# Minibinder candidates against a Providencia nuclear transport factor 2 family protein

A leucine near the start of a short helix marked one side of the site on this target, a nuclear transport factor 2 family protein from Providencia. A longer, largely polar helix formed the other side. Nothing here was made or tested in a laboratory, so every structure and binding effect is a prediction.

Target sequence: MTNAQWVTQALNVVLGEDIGSLSVAKQYFSDKYIQVVDGKQINFNEFIAHLQVLKEATESIVITIKSIAEGDGCVHTQHLAKATKKDGSISEFEVFACFQIEDGKIIGHVFNPVINL

Starting binder, the first lead: GAEERFLKVVKNSPKLRKVIEESKESIDSIAVAFKSLEENPSEIAMRGLAVLLHTLIKKYGFTLDELRNLMKEVGVEEKLAEKILEMVKGLL

Modelled complex:
């Protein structure tokens, strides 16, 4: 399985099908995971808390990969995240992310420039 | 730390022992949430714990008073525990 395939699976499972699952998140993400979004850094435990809040707030989240490329020890994605809230309203975000991978686990970095159309 | 204190409460609570028997994942997630709150009592740490405690009400018949006592036994400060309970009430 390539790093690109691994990251694609992680996005679909951890943020989609099994959102909020600690055990599933640990299969793809390192305990050392650090995420940076808009200059704000969060660790693995805070990332999991965020996913659990999203699970409670949403009916579903669907990930669509628009483009993906492997670098040296990393994977770059352009993907859409479509959130259907429990009241039926829909929010869609385009995400540009860089995933650093070490020892088969995602250890860092998400750029999330929000593009509102 | 708070994770260890929570796991000790689980050992001494028949109701929480029933939860771990049905879903070890639920107990492990709550333990991580208490650890995260102790490390940094941020808004997201509070909301993450509140969502998980709400599941104890919805799936396992816990009361708000039982959740208050749980947080007290884990060592969560009273003012912080009441903020989290307000979040739990908002999910009901």
């Amino acid at each position: 399985m390539t790093n690109a395939q691994w990251v694609t699976q992680a996005l679909n499972v951890v943020l989609g099908e099994d959102i909020g699952s600690l055990s599933v998140a640990k299969q793809y993400f390192s305990d050392k995971y650090i995420q940076v979004v808009d200059g704000k850094q969060i660790n693995f435990n805070e990332f999991i808390a965020h996913l659990q809040v999203l699970k409670e707030a949403t009916e579903s989240i669907v990930i669509t990969i628009k483009s993906i490329a492997e670098g040296d020890g990393c994977v770059h994605t352009q993907h859409l995240a479509k959130a259907t809230k429990k009241d039926g309203s829909i929010s869609e975000f385009e995400v540009f992310a860089c995933f650093q991978i070490e020892d088969g686990k995602i250890i860092g970095h998400v750029f999330n420039p929000v593009i509102n159309l | 730390g708070a994770e260890e204190r929570f796991l000790k409460v689980v050992k001494n609570s028949p109701k929480l022992r029933k939860v771990i028997e049905e879903s070890k994942e639920s107990i492990d997630s709550i333990a991580v949430a208490f650890k995260s709150l102790e490390e940094n009592p941020s808004e997201i740490a509070m909301r993450g714990l509140a969502v998980l405690l709400h599941t104890l009400i919805k799936k396992y018949g816990f009361t708000l008073d039982e959740l208050r006592n749980l947080m007290k036994e884990v060592g969560v400060e009273e003012k912080l525990a009441e903020k989290i309970l307000e979040m739990v009430k908002g999910l009901l």

From binder helix 3, E25 reached the target's S21, L22 and S23, while V32 lay against target L22 and N45. Binder helix 4 ran along the target's longer helix, from E46 to E56. All mutations below were in the binder.

## 1. R47V + G48S

The modeled complex suggested that R47V + G48S bound far more loosely than the current lead. In helix 4, R47 had rested on target V53, and G48 had skimmed target A49, Q52 and V53. The candidate could not be placed reliably. Shortening the arginine may have cost contact, or serine may have crowded the glycine's space.

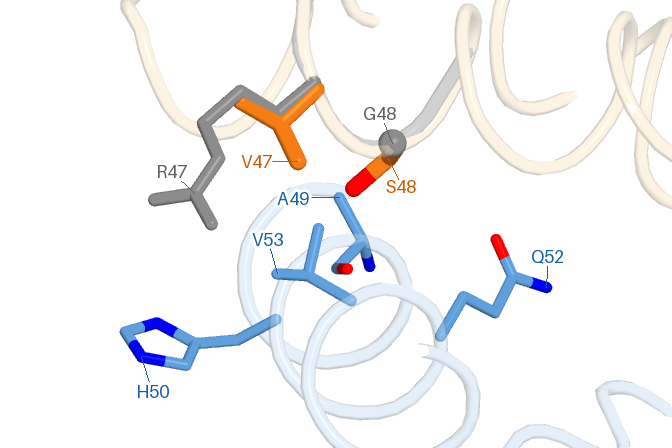
R47V + G48S overlaid on the lead's pose near target A49, Q52 and V53, with old side chains gray, new ones orange and target residues blue. Only one of the repeated predictions is pictured each time, with dashes for its possible hydrogen bonds; a bond that most other predictions lack is treated as absent in the text.

## 2. N40D + V51L

N40D + V51L was flagged as probably much looser than the current lead. Loop residue N40 had hydrogen-bonded to target E46, and V51 in helix 4 had touched target V53 and E56. No dependable binding arrangement emerged. Aspartate could have repelled the target glutamate, though the bulkier leucine was also suspect.

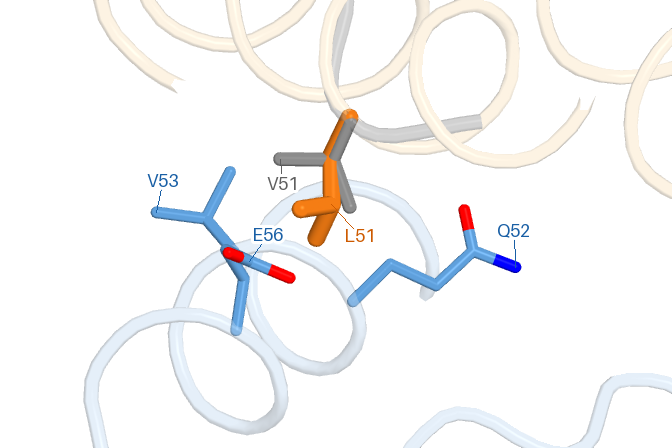
V51L overlaid on the lead's pose near target Q52, V53 and E56.

## 3. E25P + V51I

With E25P + V51I, the target was expected to be held far more weakly. Binder E25 had hydrogen-bonded to target S21 and S23 and to the backbone of L22 and S23. Proline cannot make those side-chain bonds and strains helices, while isoleucine added bulk beside target V53. The pose was uncertain, and the two effects were inseparable.

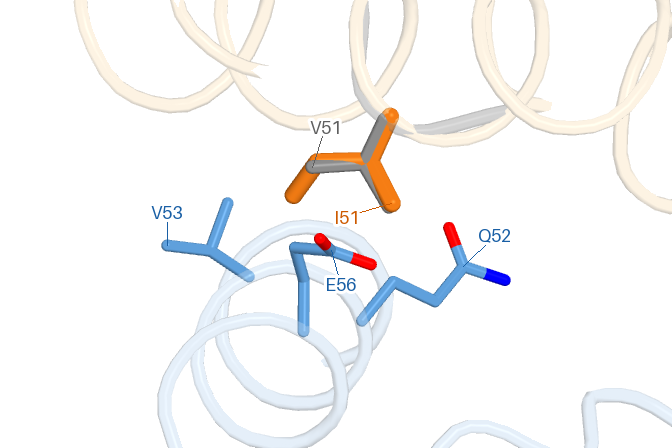
V51I overlaid on the lead's pose near target Q52, V53 and E56.

## 4. E39M + G48A

For E39M + G48A, the prediction was a large loss of affinity. E39 in helix 3 had only grazed target N43 and N45. Methionine removed its charge, and alanine added a methyl group facing target A49, Q52 and V53. With no trustworthy pose, crowding at binder position 48 remained a guess, though one consistent with candidate 1.

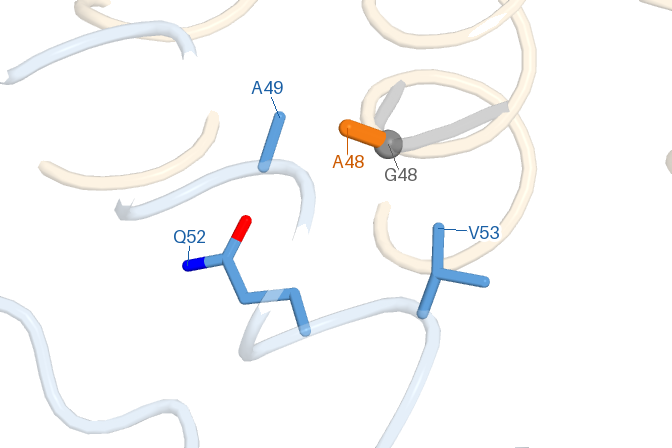
G48A overlaid on the lead's pose near target A49, Q52 and V53.

## 5. E25N + D28Y

Modeling suggested that E25N + D28Y greatly loosened binding. The complex was too uncertain to read. Asparagine, shorter and neutral, may have failed to replace binder E25's hydrogen bonds around the target serines. Tyrosine also put a large ring where binder D28 had just brushed target L22.

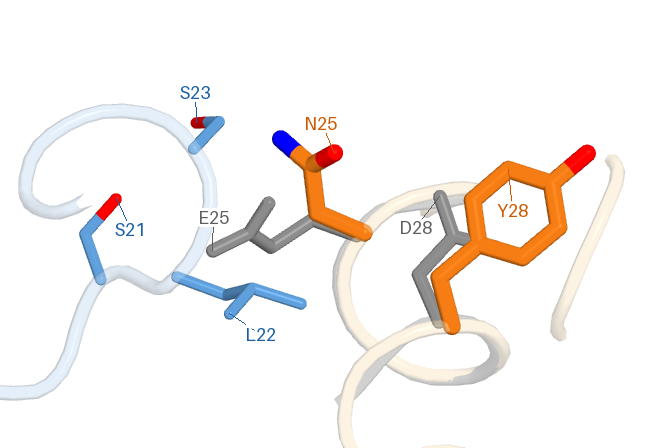
E25N + D28Y overlaid on the lead's pose near target S21, L22 and S23.

## 6. D28E + I44Y

D28E + I44Y was marked as probably far looser than the current lead. I44 in binder helix 4 had nestled among target E46, A49, H50 and V53. No credible placement was found. A rigid ring in that spot seemed more disruptive than a longer acid near target L22, but neither was tried alone.

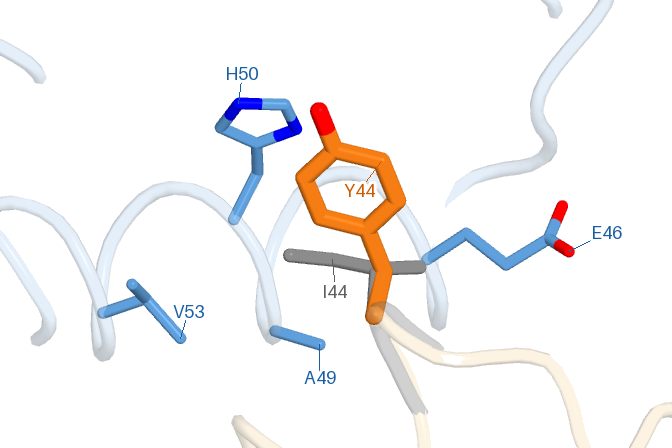
I44Y overlaid on the lead's pose near target E46, A49, H50 and V53.

## 7. E25I + S42K

Had E25I + S42K been adopted, the predicted hold would have been much weaker. Binder loop residue S42 had made only glancing contact with target E46, an acid that lysine might have suited. Isoleucine, however, could supply none of binder E25's side-chain hydrogen bonds. That was a plausible cause, although the pose was unresolved.

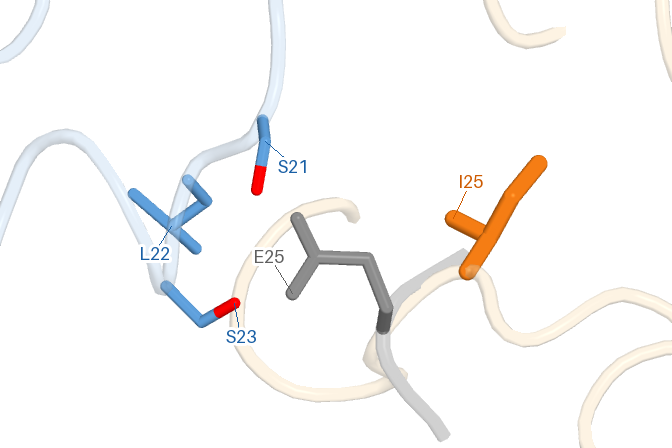
E25I overlaid on the lead's pose near target S21, L22 and S23.

## 8. D28Y + S36H

The entry for D28Y + S36H was a steep predicted loss of affinity. In helix 3, the small S36 had sat against target N45, and D28 at the edge of target L22. Either new ring might have pushed the helix away, but no reliable complex was available to show it.

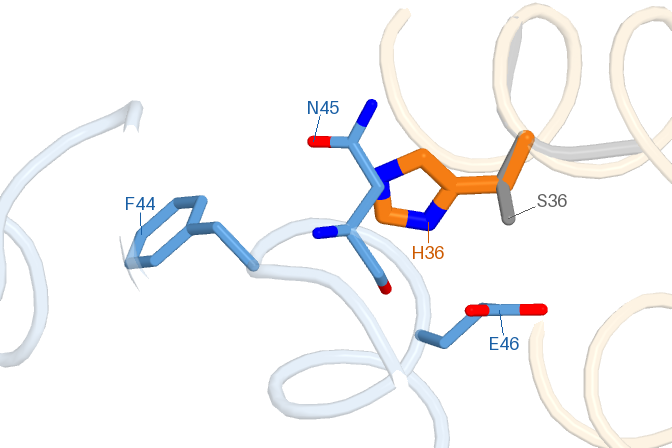
S36H overlaid on the lead's pose near target F44, N45 and E46.

## 9. S29L + E39D

The model suggested that S29L + E39D left binding about unchanged. S29 in helix 3 had grazed target L22 and Q52, whereas leucine pressed against L22. D39 stayed as marginal to target N43 and N45 as E39 had been. Binder E25 gained contact with target S21, and binder V32 with target I48, but binder I44 lost target V53. These shifts may have canceled out, and the starting design remained the current lead.

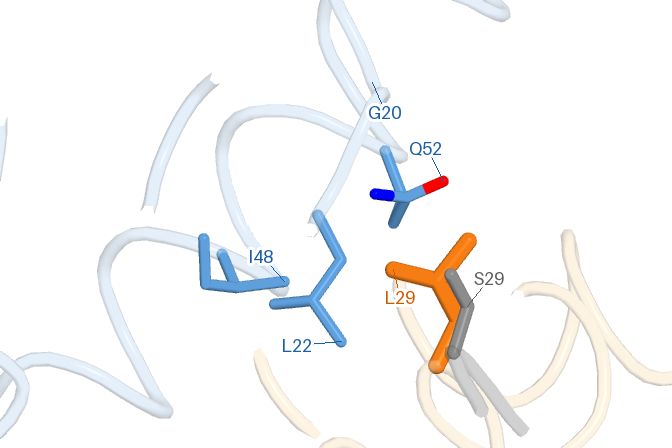
S29L near target G20, L22, I48 and Q52.

## 10. V51M + L91Q

V51M + L91Q was flagged as probably much looser than the current lead. Binder V51 and L91, the latter in helix 6, had both leaned on target E56. One became longer and the other polar. Either could have upset this end of the interface, but the candidate could not be positioned with confidence.

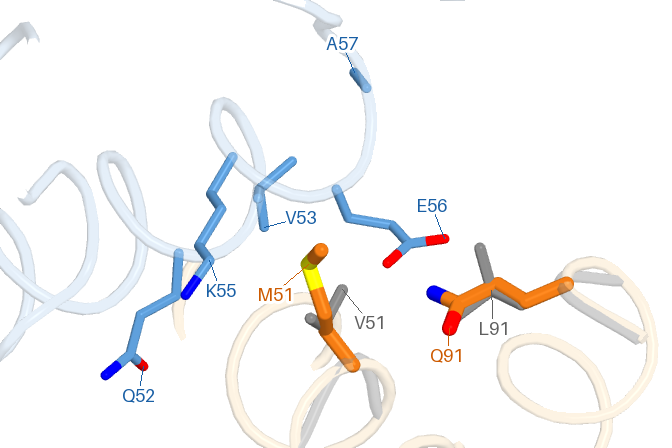
V51M + L91Q overlaid on the lead's pose near target V53, K55 and E56.

## 11. V51I

With V51I alone, the target was expected to be held far more weakly. Valine's fit against target V53 and E56 gave way to an uncertain pose. One extra carbon was enough, which suggested little spare room and could also account for the leucine and methionine results at this position.

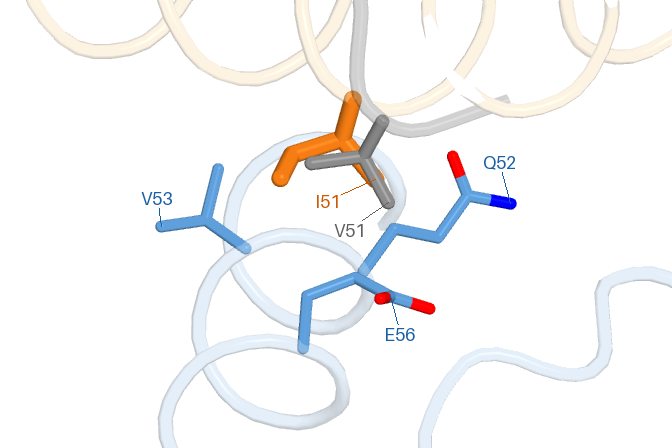
V51I near target Q52, V53 and E56.

## 12. S29E

For S29E, the prediction was a gain of affinity. Where serine had scarcely reached, glutamate lay against target L22 and hydrogen-bonded to its backbone, although binder E25 stopped packing against that leucine. Backbone NH groups near the start of a helix often lack partners and suit a carboxylate. Leucine in candidate 9 had offered packing without this bond, so the bond probably mattered. S29E was carried forward in the current lead.

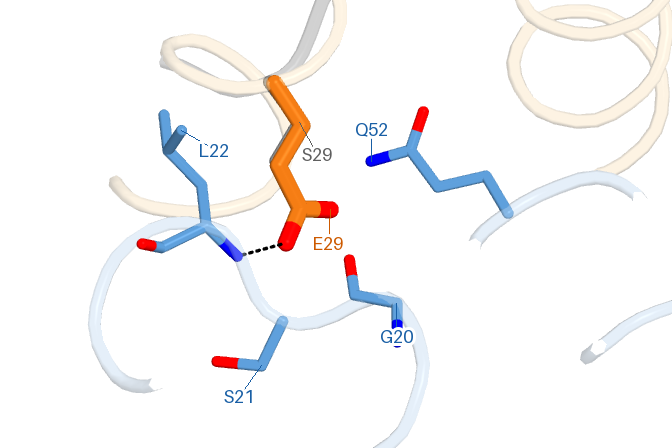
S29E near target G20, S21, L22 and Q52.

## 13. E29W + E39H

The modeled complex suggested that E29W + E39H bound far more loosely than the current lead. Tryptophan replaced the carboxylate at target L22's backbone with a bulky ring, and histidine replaced an acid near target N45. Losing the backbone bond was a plausible contributor, but no convincing pose confirmed it.

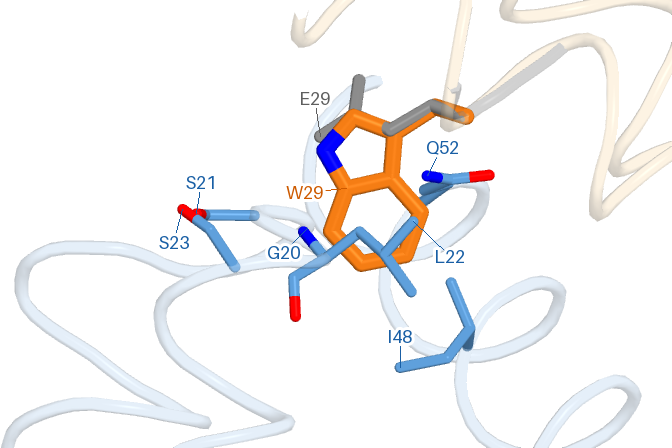
E29W overlaid on the lead's pose near target S21, L22, I48 and Q52.

## 14. E29K + I44Y

E29K + I44Y was marked as probably much looser than the current lead. Binder K29 still touched target L22, but lost the backbone bond and brought its positive charge near target K55. Binder I44 had contacted target A49, H50 and V53, whereas tyrosine kept only H50. The binder shifted, and its V51 left target V53. Repulsion and a poorly fitting ring may both have contributed.

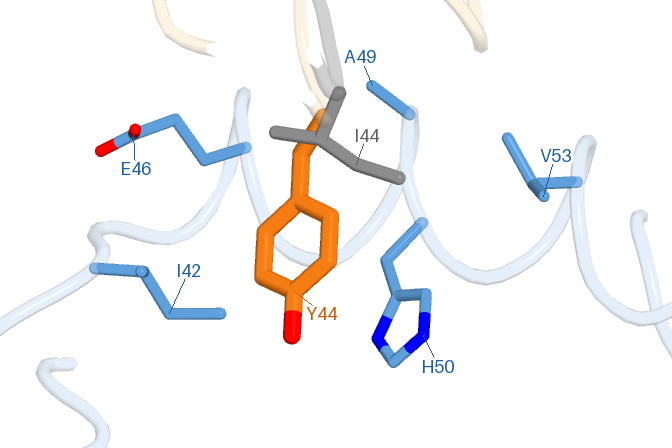
I44Y near target E46, A49, H50 and V53.

## 15. E29N + A45I

Had E29N + A45I been adopted, the predicted hold would have been far weaker. Binder N29 lost the backbone bond and only brushed target G20, L22 and Q52, probably for lack of reach. In helix 4, A45 had grazed target A49, while isoleucine met target E46. Binder E25 gained packing with target S21, but binder V32 lost target N45 and binder L91 lost target E56. Neither mutation could be blamed alone.

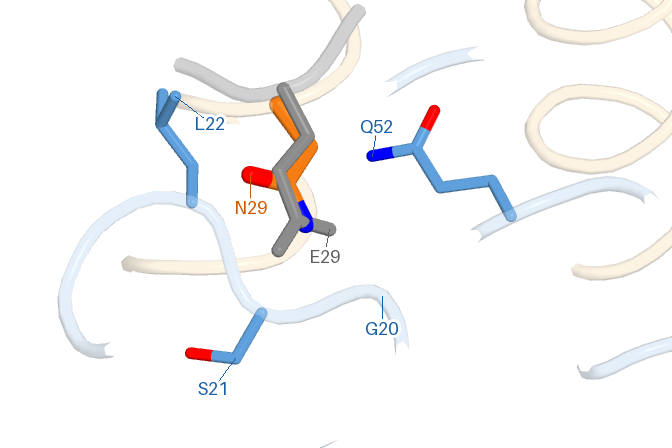
E29N near target G20, S21, L22 and Q52.

## 16. V32F + A45L

The entry for V32F + A45L was a predicted gain of affinity. Binder F32 kept valine's contacts with target L22 and N45 and also reached target F44. Binder L45 settled against target N45 and E46, which alanine had not reached. Binder S36 gained a hydrogen bond to target N45.

Binder N40 lost its bond to target E46, binder I44 lost target V53, and binder L91 lost target E56. Fuller nonpolar packing apparently outweighed these losses, though the credit could not be divided. Both mutations were carried forward.

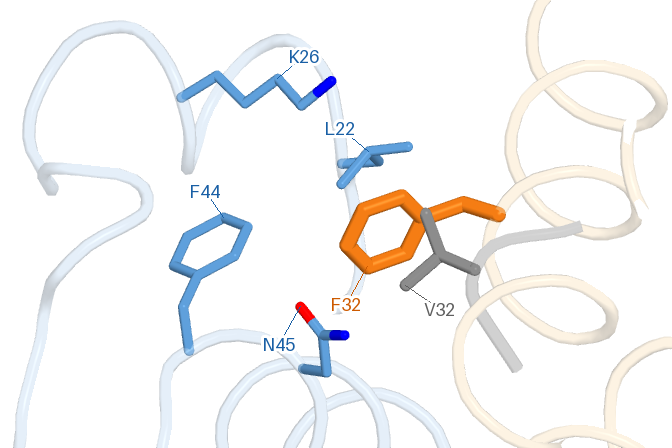
V32F near target L22, K26, F44 and N45.

## What the predictions favored

The best design overall carried S29E + V32F + A45L. It was predicted to bind far better than the starting design, with a confidently modeled interface.

Final binder: GAEERFLKVVKNSPKLRKVIEESKESIDEIAFAFKSLEENPSEILMRGLAVLLHTLIKKYGFTLDELRNLMKEVGVEEKLAEKILEMVKGLL

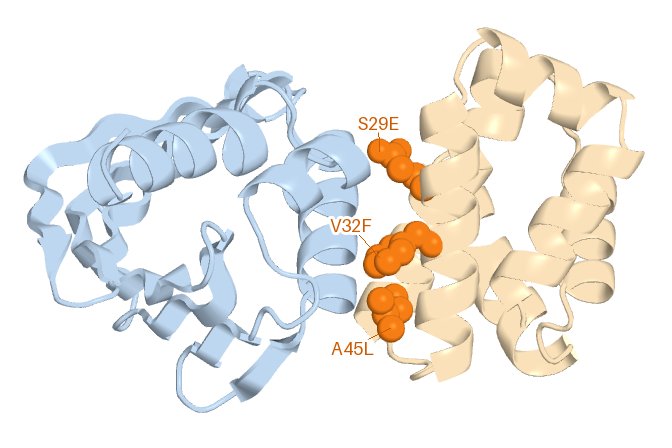
The final complex, with the target pale blue, the binder pale orange and the side chains that differ from the start as orange spheres.

The predictions favored glutamates at binder positions 25 and 29, both bonding to target L22's backbone, with E25 also engaging target S21 and S23. In the middle, they favored the pairing of aromatic F32, against target L22, F44 and N45, with aliphatic L45, against target N45 and E46. Polar binder residues S36 and E39 hydrogen-bonded to target N45.

Along the target's longer helix, the favored binder kept compact side chains: I44 against target E46, A49 and H50, glycine at 48, V51 against target V53 and E56, and L52 against target Q52.

The clearest thing to avoid was extra bulk at binder position 51. Evidence from paired mutations also argued against replacing E25, enlarging G48, placing rings at 28, 36 or 44, and putting lysine, asparagine or tryptophan at 29.